# A nanobody against a response regulator receiver protein

The target is a response regulator receiver protein from Pirellulaceae, or one domain of it: MKSTVLFLSGDLIFASRVRAACESADKTFSLAGRLPEELNEDVGWVIVDLSTRNGVVAELMPTVSRVCPEARVVAYGPHVQVARLKGAREAGVPTVLTRGQFDAGLSSMFAD

The starting nanobody, numbered sequentially along the chain: QVQLVETGGGLVQAGGSLRLSCATSGFRLRFSWSGWYRQAPGKERELVASISFFGELDYADSVKGRFTISRDNAKNTISLEMNSLKPDDTAVYYCNIGDLGRRNKRNWGQGTQVTVSS

Here is the predicted structure of the unmutated complex.
């Protein structure tokens, strides 16, 4: 069964790279601005681009707990945006990476 | 489910070496975060060495150049090679692992005692 990687980002150029990684791992790619309160799909990953979607972070983990509690949650952002990286960690996001770290691992990230 | 068993500790004189081992089960070590911590009497547990989800190594300043962390995914083991040991390295050493994108829910193991005499 294919599961979904939900990518919360406004960066449409980088989104094509995330889509390619999902396709290589036989995952469905979904791009959105926020995690909706109702899902019609099996969301296995929620990925947040803090440079374009930092505003979703405050409600992110409560919403995940309600609608996709088994999903892996990763946030990433530019290393210079220290406050955003720290804020995501304080909001309970399990893994917070710099953009460089996320980029380095992307091609193999969604493999089972 | 997840079990972490630390071994390899002991009593050693300053300047000596030890190799700690952490057997893991119930985990996929490939693309996991792995770390060694230590806790001396009266102090908080501190991270000593880690391997990131993508293989990047990091060390506390107090152990750089002396300690080496490694991971063997085929044997499900995480190791800490400790050289040039100092009395300040005396502590109970614990391993831990983390899964990418999920909270770590596992309890700490019993640890392994390292005692460095002067």
């Amino acid at each position: 069964m294919k599961s979904t990687v939900l990518f919360l980002s406004g960066d449409l150029i980088f989104a094509s790279r995330v889509r390619a990684a999902c396709e290589s791992a036989d995952k469905t790619f979904s791009l959105a601005g926020r995690l909706p309160e109702e899902l019609n799909e099996d969301v296995g990953w929620v990925i947040v681009d803090l440079s374009t979607r930092n505003g979703v972070v405050a409600e992110l983990m409560p919403t995940v707990s309600r609608v996709c509690p088994e999903a892996r949650v990763v946030a990433y952002g530019p290393h210079v945006q220290v406050a955003r990286l720290k804020g995501a960690r304080e909001a309970g996001v399990p893994t917070v990476l710099t953009r460089g770290q996320f980029d380095a691992g992307l091609s193999s990230m969604f493999a089972d | 489910q997840v079990q972490l068993v630390e071994t390899g500790g002991g009593l050693v004189q300053a300047g000596g070496s030890l190799r700690l081992s952490c057997a893991t089960s119930g985990f996929r070590l490939r693309f996991s975060w792995s770390g060694w911590y230590r806790q001396a009497p009266g102090k908080e547990r501190e991270l000593v060495a880690s391997i990131s989800f993508f293989g990047e190594l990091d060390y506390a300043d107090s152990v750089k150049g002396r300690f080496t962390i490694s991971r063997d995914n085929a044997k499900n083991t995480i190791s800490l090679e400790m050289n040039s040991l100092k009395p300040d390295d005396t502590a109970v050493y614990y391993c831990n692992i983390g899964d990418l994108g999920r909270r770590n829910k596992r309890n700490w193991g019993q640890g392994t005692q390292v005692t460095v005499s002067s």

Every structure and binding outcome described here is a computational prediction, not a measurement.

## CDR3 and the target's strands

The first design combines L100F, G101D and R102E in the binder's CDR3, and is predicted to be a large regression from the running best, here the starting nanobody. Originally, L100 rests against target W45 and T95, G101 hydrogen-bonds through its backbone to target V73 and T95, and R102 lies along target R72. The variant has no reliable pose, although glutamate might seem a better partner for an arginine.

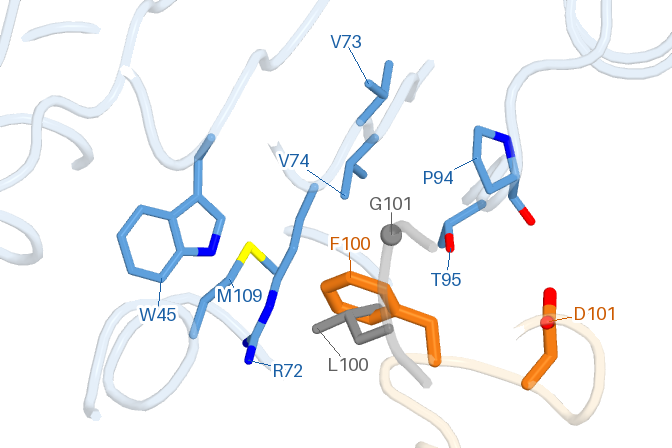
L100F and G101D near target W45, R72, V73 and T95, with old side chains gray, new ones orange and target residues blue. Throughout, dashed lines are the polar contacts of just the one model drawn; the description keeps to bonds found in a majority of the models.

Relative to the running best, D99N, G101I, R102P and R103K together seem to strongly disfavor complex formation. Binder D99 forms a salt bridge with target R72, which neutral asparagine cannot reproduce, while R103 touches target P94 and bonds to the G92 backbone. Proline also restricts the loop's shape. The variant cannot be placed with confidence, and any of the four edits could be responsible.

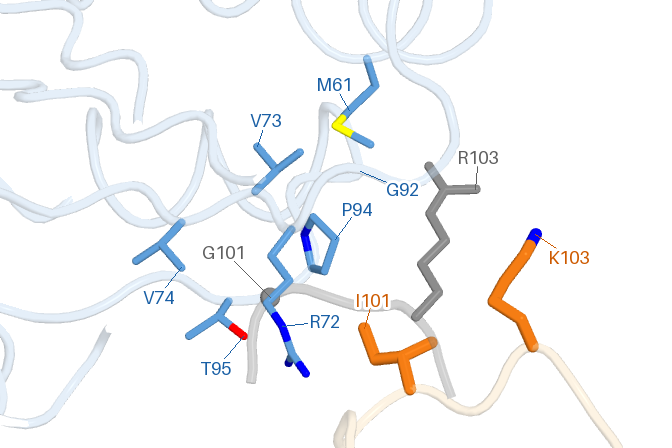
G101I and R103K, overlaid on the earlier pose, near target V73, G92, P94 and T95.

With F31W, F53I, L100Y and G101W, predicted affinity falls far below the running best. Binder F31, in CDR1, originally meets target S108, and F53, in CDR2, meets T95. No dependable complex emerges. Two enlarged residues side by side in CDR3 may keep its backbone from approaching the target's strands.

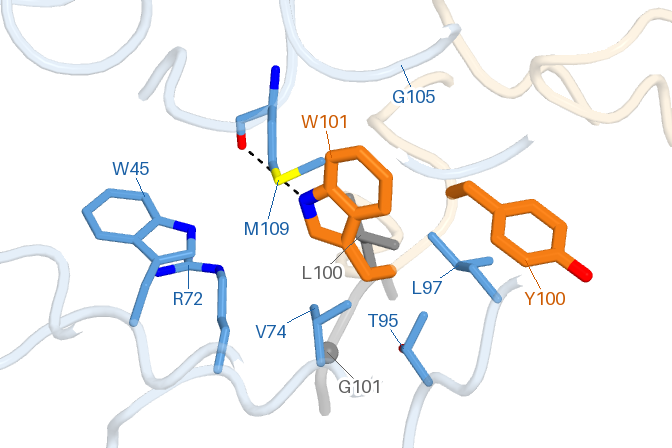
G101W and L100Y near target W45, R72, V74 and T95.

If F31S, L100Q, R102Y and R103V are introduced, binding is expected to weaken greatly. The first two edits put polar groups where greasy side chains meet target S108, W45 and T95, and the others remove two positive charges. Burying polar groups without partners is costly, but with no trustworthy pose that explanation remains a guess.

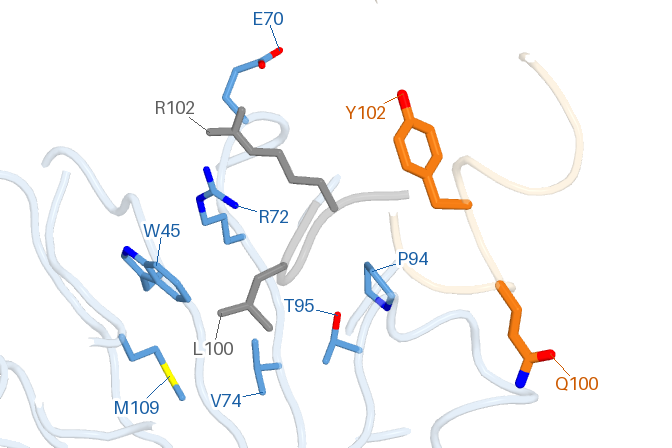
R102Y and L100Q, overlaid on the earlier pose, near target W45, E70, R72 and T95.

## The contacts with target S108 and R72

F31T with R102W renders the binder far less potent in the prediction. Threonine offers target S108 less surface than phenylalanine does, and tryptophan puts a rigid ring in place of the flexible arginine beside target R72. Removing that pairing of like charges might look helpful, yet the binding mode becomes uncertain.

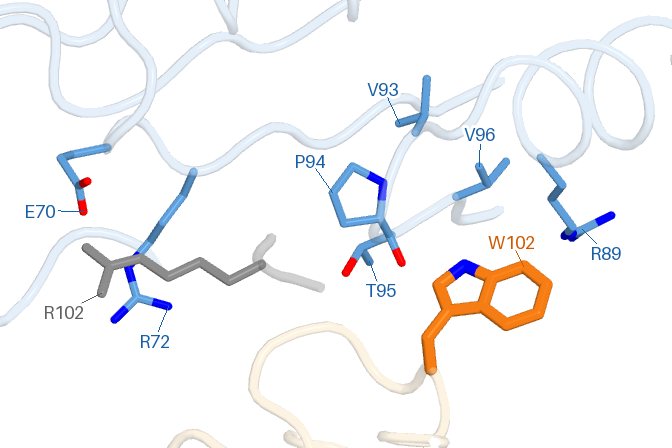
R102W, overlaid on the earlier pose, near target E70, R72 and P94.

Versus the running best, the F31Y and R102G variant is predicted to be much the weaker binder, and it has no convincing pose. Tyrosine only adds a hydroxyl to the ring facing target S108, whereas glycine removes the entire side chain lying along R72. The second edit is the more drastic, though their effects cannot be separated.

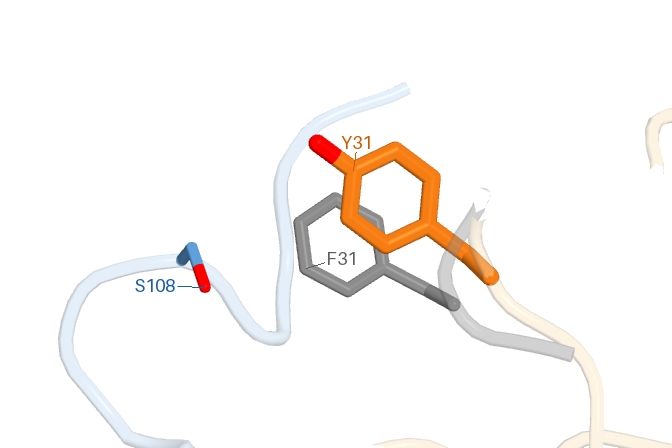
F31Y, overlaid on the earlier pose, beside target S108.

## CDR2 and CDR3 around target T95 and Q101

The design carrying F53S, G101W and R102Q is modelled as a steep regression from the running best. It gives up the binder ring on target T95, adds bulk where the CDR3 backbone meets V73, and neutralizes the residue beside R72. Its placement is unresolved, so no replacement contacts can be described.

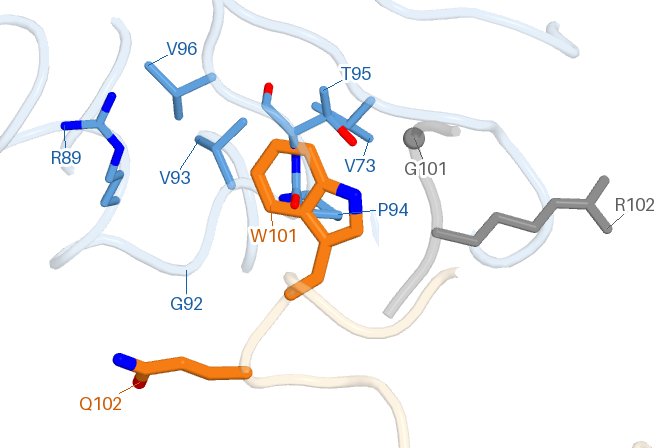
G101W and R102Q, overlaid on the earlier pose, near target V73, P94 and T95.

Relative to the running best, L100A with R102A is predicted to disfavor complex formation heavily. Both edits shorten side chains that cover target W45, T95 or R72, and no firm pose remains. Since binder G101 is untouched and nothing grows, the result suggests that at least one of its neighbors supplies something the interface needs.

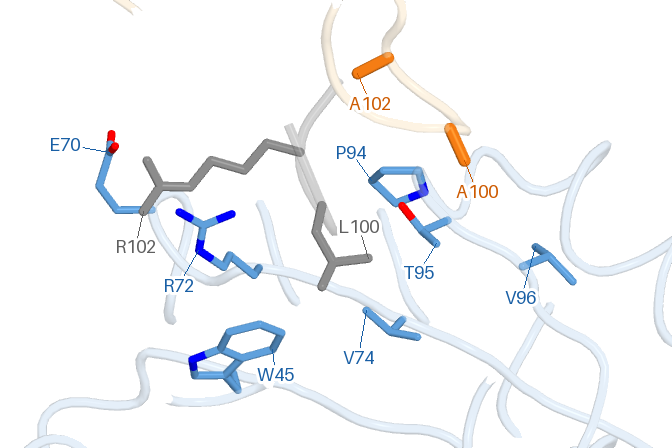
L100A and R102A, overlaid on the earlier pose, near target W45, R72 and T95.

With E56Y and G101D, computed affinity is greatly diminished versus the running best. Binder E56, in CDR2, only grazes target Q101, whereas binder G101 holds two hydrogen bonds. Glycine permits close approaches and backbone angles that other residues resist, so it is the likelier reason that the pose becomes unreliable.

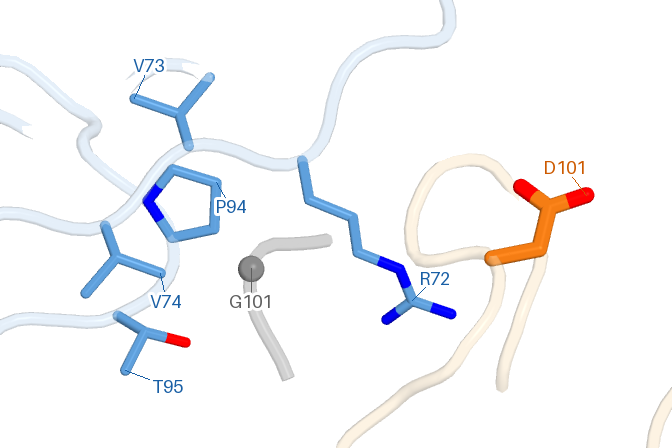
G101D, overlaid on the earlier pose, near target R72, V73 and T95.

If F31W, G101R and R102K are introduced, predicted binding weakens sharply. The ring at target S108 grows, and lysine keeps the charge beside R72 but lacks arginine's flat guanidinium group. Again a side chain appears where the binder's backbone bonds to target V73, and again no credible complex results.

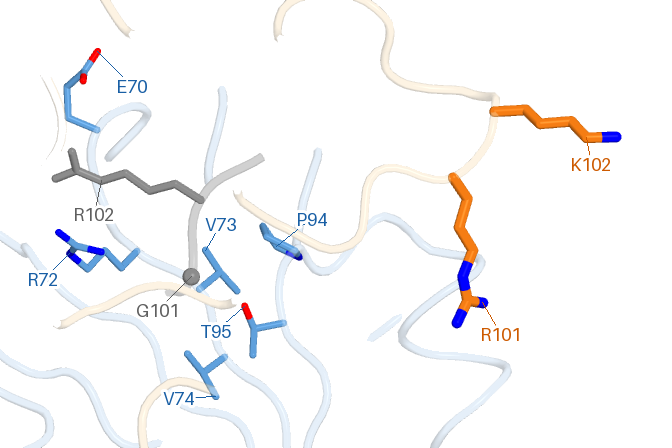
G101R and R102K, overlaid on the earlier pose, near target R72, V73 and T95.

F54Y with E56K, both in CDR2, renders the binder more potent in the prediction. F54 lies against target L97, G105 and M109, whereas Y54 meets Q101 and A104, a more polar setting that may suit its hydroxyl. K56 makes no lasting contact. Binder F53 gains target L97, and R30 reaches R72 and the A111 backbone, while F31 and R103 lose their hold. The gain may reflect this wider resettling, and both edits are carried forward.

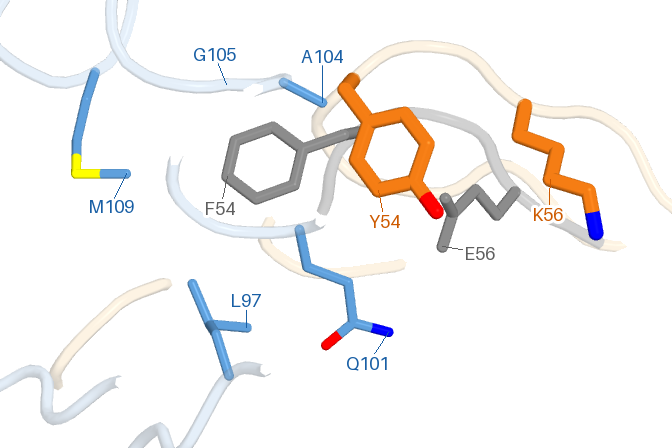
F54Y and E56K near target L97, Q101, A104, G105 and M109.

## CDR1 between target W45 and D112

Versus the new running best, the F31L, R103P and R106N variant is predicted to be the stronger binder. F31 has no stable contact by now, but L31 nestles against target W45 and R72, suggesting that leucine's shape fits there. In CDR3, P103 skims target P94 as arginine does, and position 106 stays out of contact. Binder W33 gains target T95 and L97, L100 gains V74, and R30 leaves R72. All three edits are kept, with the credit undivided.

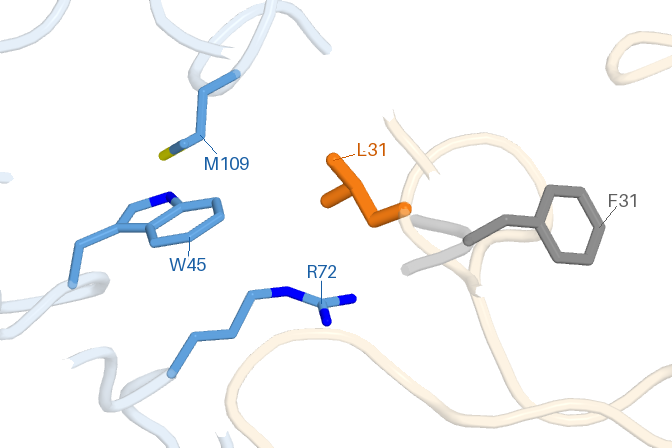
F31L near target W45, R72 and M109.

The design with R28Y, L31I and G101L is a large predicted regression from the running best. In CDR1, R28 touches target D112 and bonds to its backbone. Isoleucine branches closer to the main chain than leucine and may fit differently against target W45. However, the binder's glycine is also replaced, and without a secure pose the causes remain entangled.

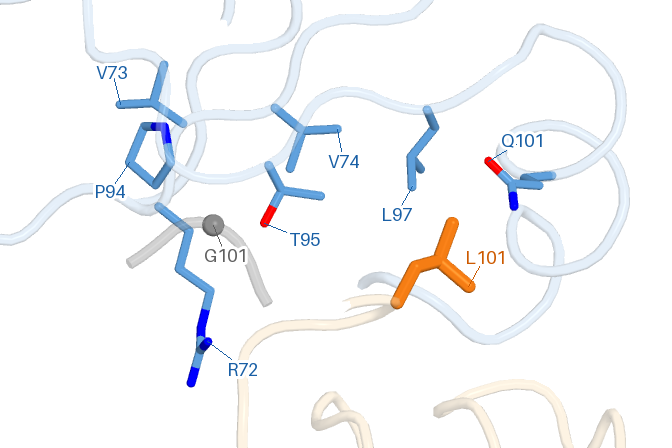
G101L, overlaid on the earlier pose, near target R72, V73 and T95.

Relative to the running best, R28G with L31Q seems to disfavor complex formation severely. G28 loses target D112, and Q31 no longer holds against W45 and R72. Between them, the unedited binder R30 loses its bonds to the backbone of target S108 and A111. CDR1 appears to disengage as a unit, plausibly because one or both flanking residues position R30.

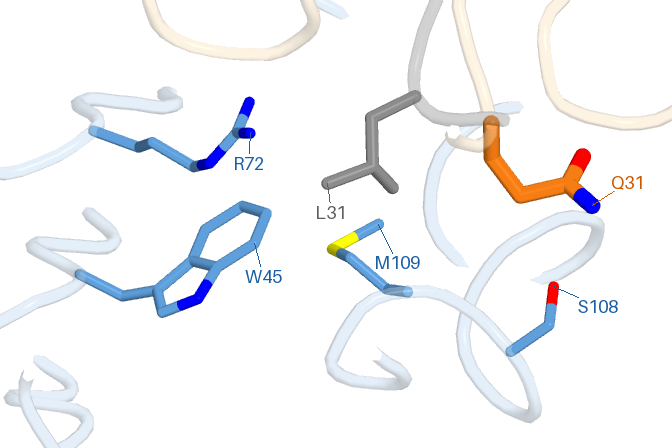
L31Q near target W45, R72, S108 and M109.

## Contacts across the three loops

With W33N, S52A, L100I and K105G, predicted affinity improves over the running best. I100 retains leucine's contacts with target W45 and T95 and its backbone hydrogen bond to R72, but drops V74. N33 gives up tryptophan's contacts with target T95 and L97, and binder positions 52 and 105 make no regular contact before or after. These contacts do not explain the gain. All four edits are carried forward.

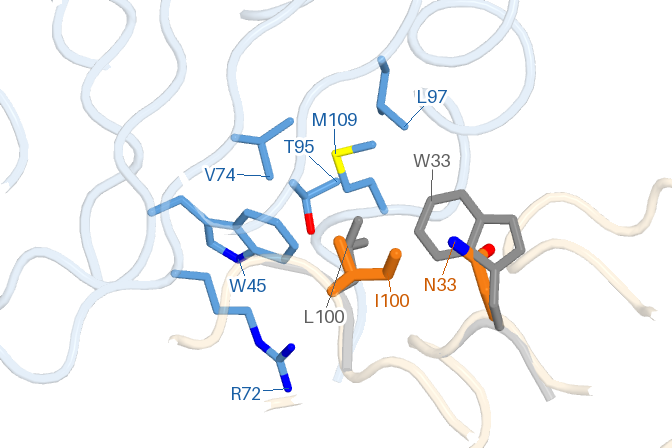
L100I and W33N near target W45, V74, T95 and L97.

If R28W, L31W, D99T and R102Q are introduced, binding is expected to weaken drastically. In the running best, R28 and D99 form salt bridges with target D112 and R72, L31 touches W45, R72 and M109, and R102 bonds to the E70 backbone. The edits remove both bridging charges and may crowd the leucine's site, leaving no well-defined complex.

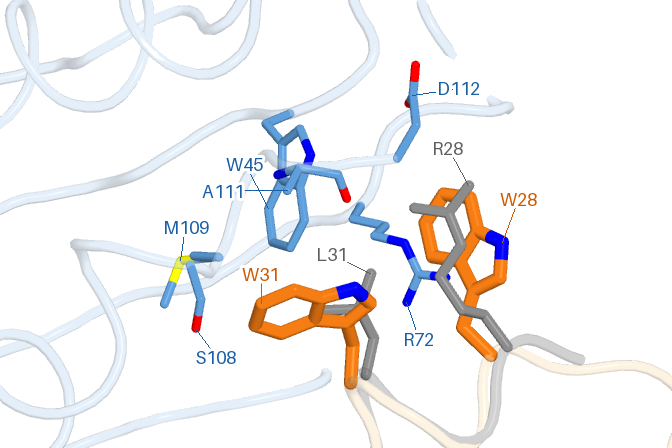
R28W and L31W, overlaid on the earlier pose, near target W45, R72, M109 and D112.

F53I, G101N and R102N render the binder much less potent in the prediction. Binder F53 now spreads over target L97, G105 and M109, a patch that isoleucine would probably cover less fully. Asparagine at 102 may be too short to reach target E70, and at 101 it replaces the closely fitted glycine. The pose is too uncertain to distinguish these possibilities.

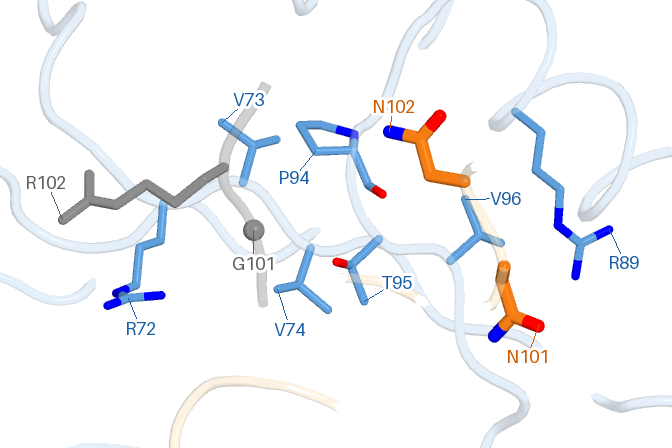
G101N and R102N, overlaid on the earlier pose, near target R72, V73 and T95.

Versus the running best, the R28Y, L31M and D99E variant is predicted to be the weaker binder. E99 preserves the salt bridge to target R72. Y28 touches R72 and D112 and bonds to the A111 backbone, but cannot form arginine's salt bridge. M31 keeps only target M109, and binder R30 loses its bond to S108. The CDR1 losses plausibly outweigh the new contacts.

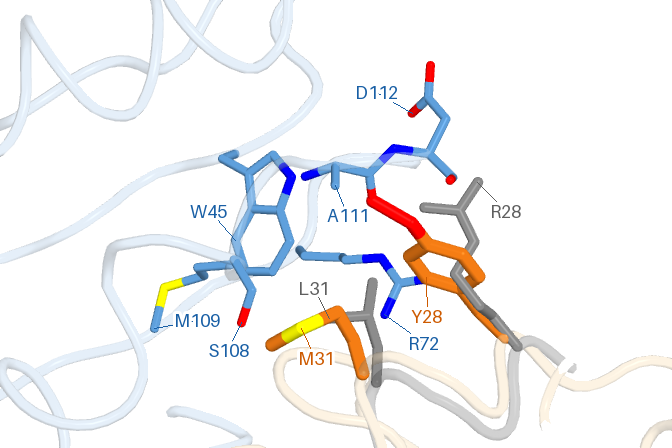
R28Y and L31M near target W45, R72, M109, A111 and D112.

## What the target wants

The overall best design carries F31L, W33N, S52A, F54Y, E56K, L100I, R103P, K105G and R106N. It has a confidently modelled interface and is predicted to bind far better than the start.

Its sequence is: QVQLVETGGGLVQAGGSLRLSCATSGFRLRLSNSGWYRQAPGKERELVASIAFYGKLDYADSVKGRFTISRDNAKNTISLEMNSLKPDDTAVYYCNIGDIGRPNGNNWGQGTQVTVSS

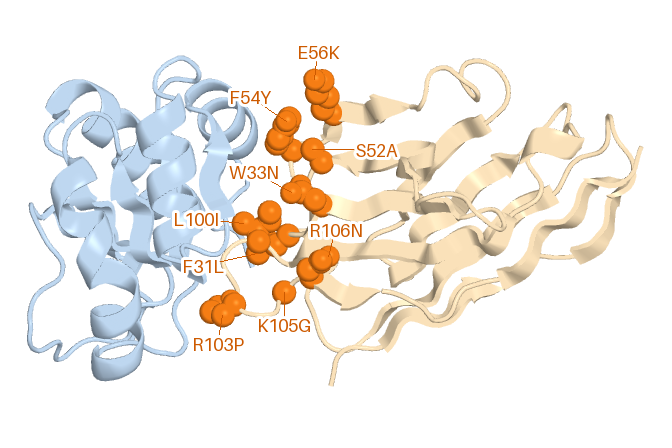
The final complex, with the target pale blue, the binder pale orange and side chains that differ from the start as orange spheres.

In CDR3, the predictions favor an acid at binder position 99 for target R72, leucine or isoleucine at 100 for W45 and T95, glycine at 101 for backbone bonding to V73 and T95, and arginine at 102 for R72 and the E70 backbone. Proline at 103 is accommodated against target P94.

In CDR1, they favor arginine at 28 for target D112, arginine at 30 for the S108 and A111 backbone, and leucine at 31 for W45, R72 and M109. In CDR2, they favor phenylalanine at 53 over target L97, G105 and M109, and tyrosine at 54 beside Q101 and A104.

No edit is tested alone, so these preferences are inferences. The predictions argue against removing the salt bridges or putting polar side chains against target W45. Above all, they argue against replacing binder G101 or R102: every design that does so loses a reliable pose, even when the edit removes an apparent charge repulsion.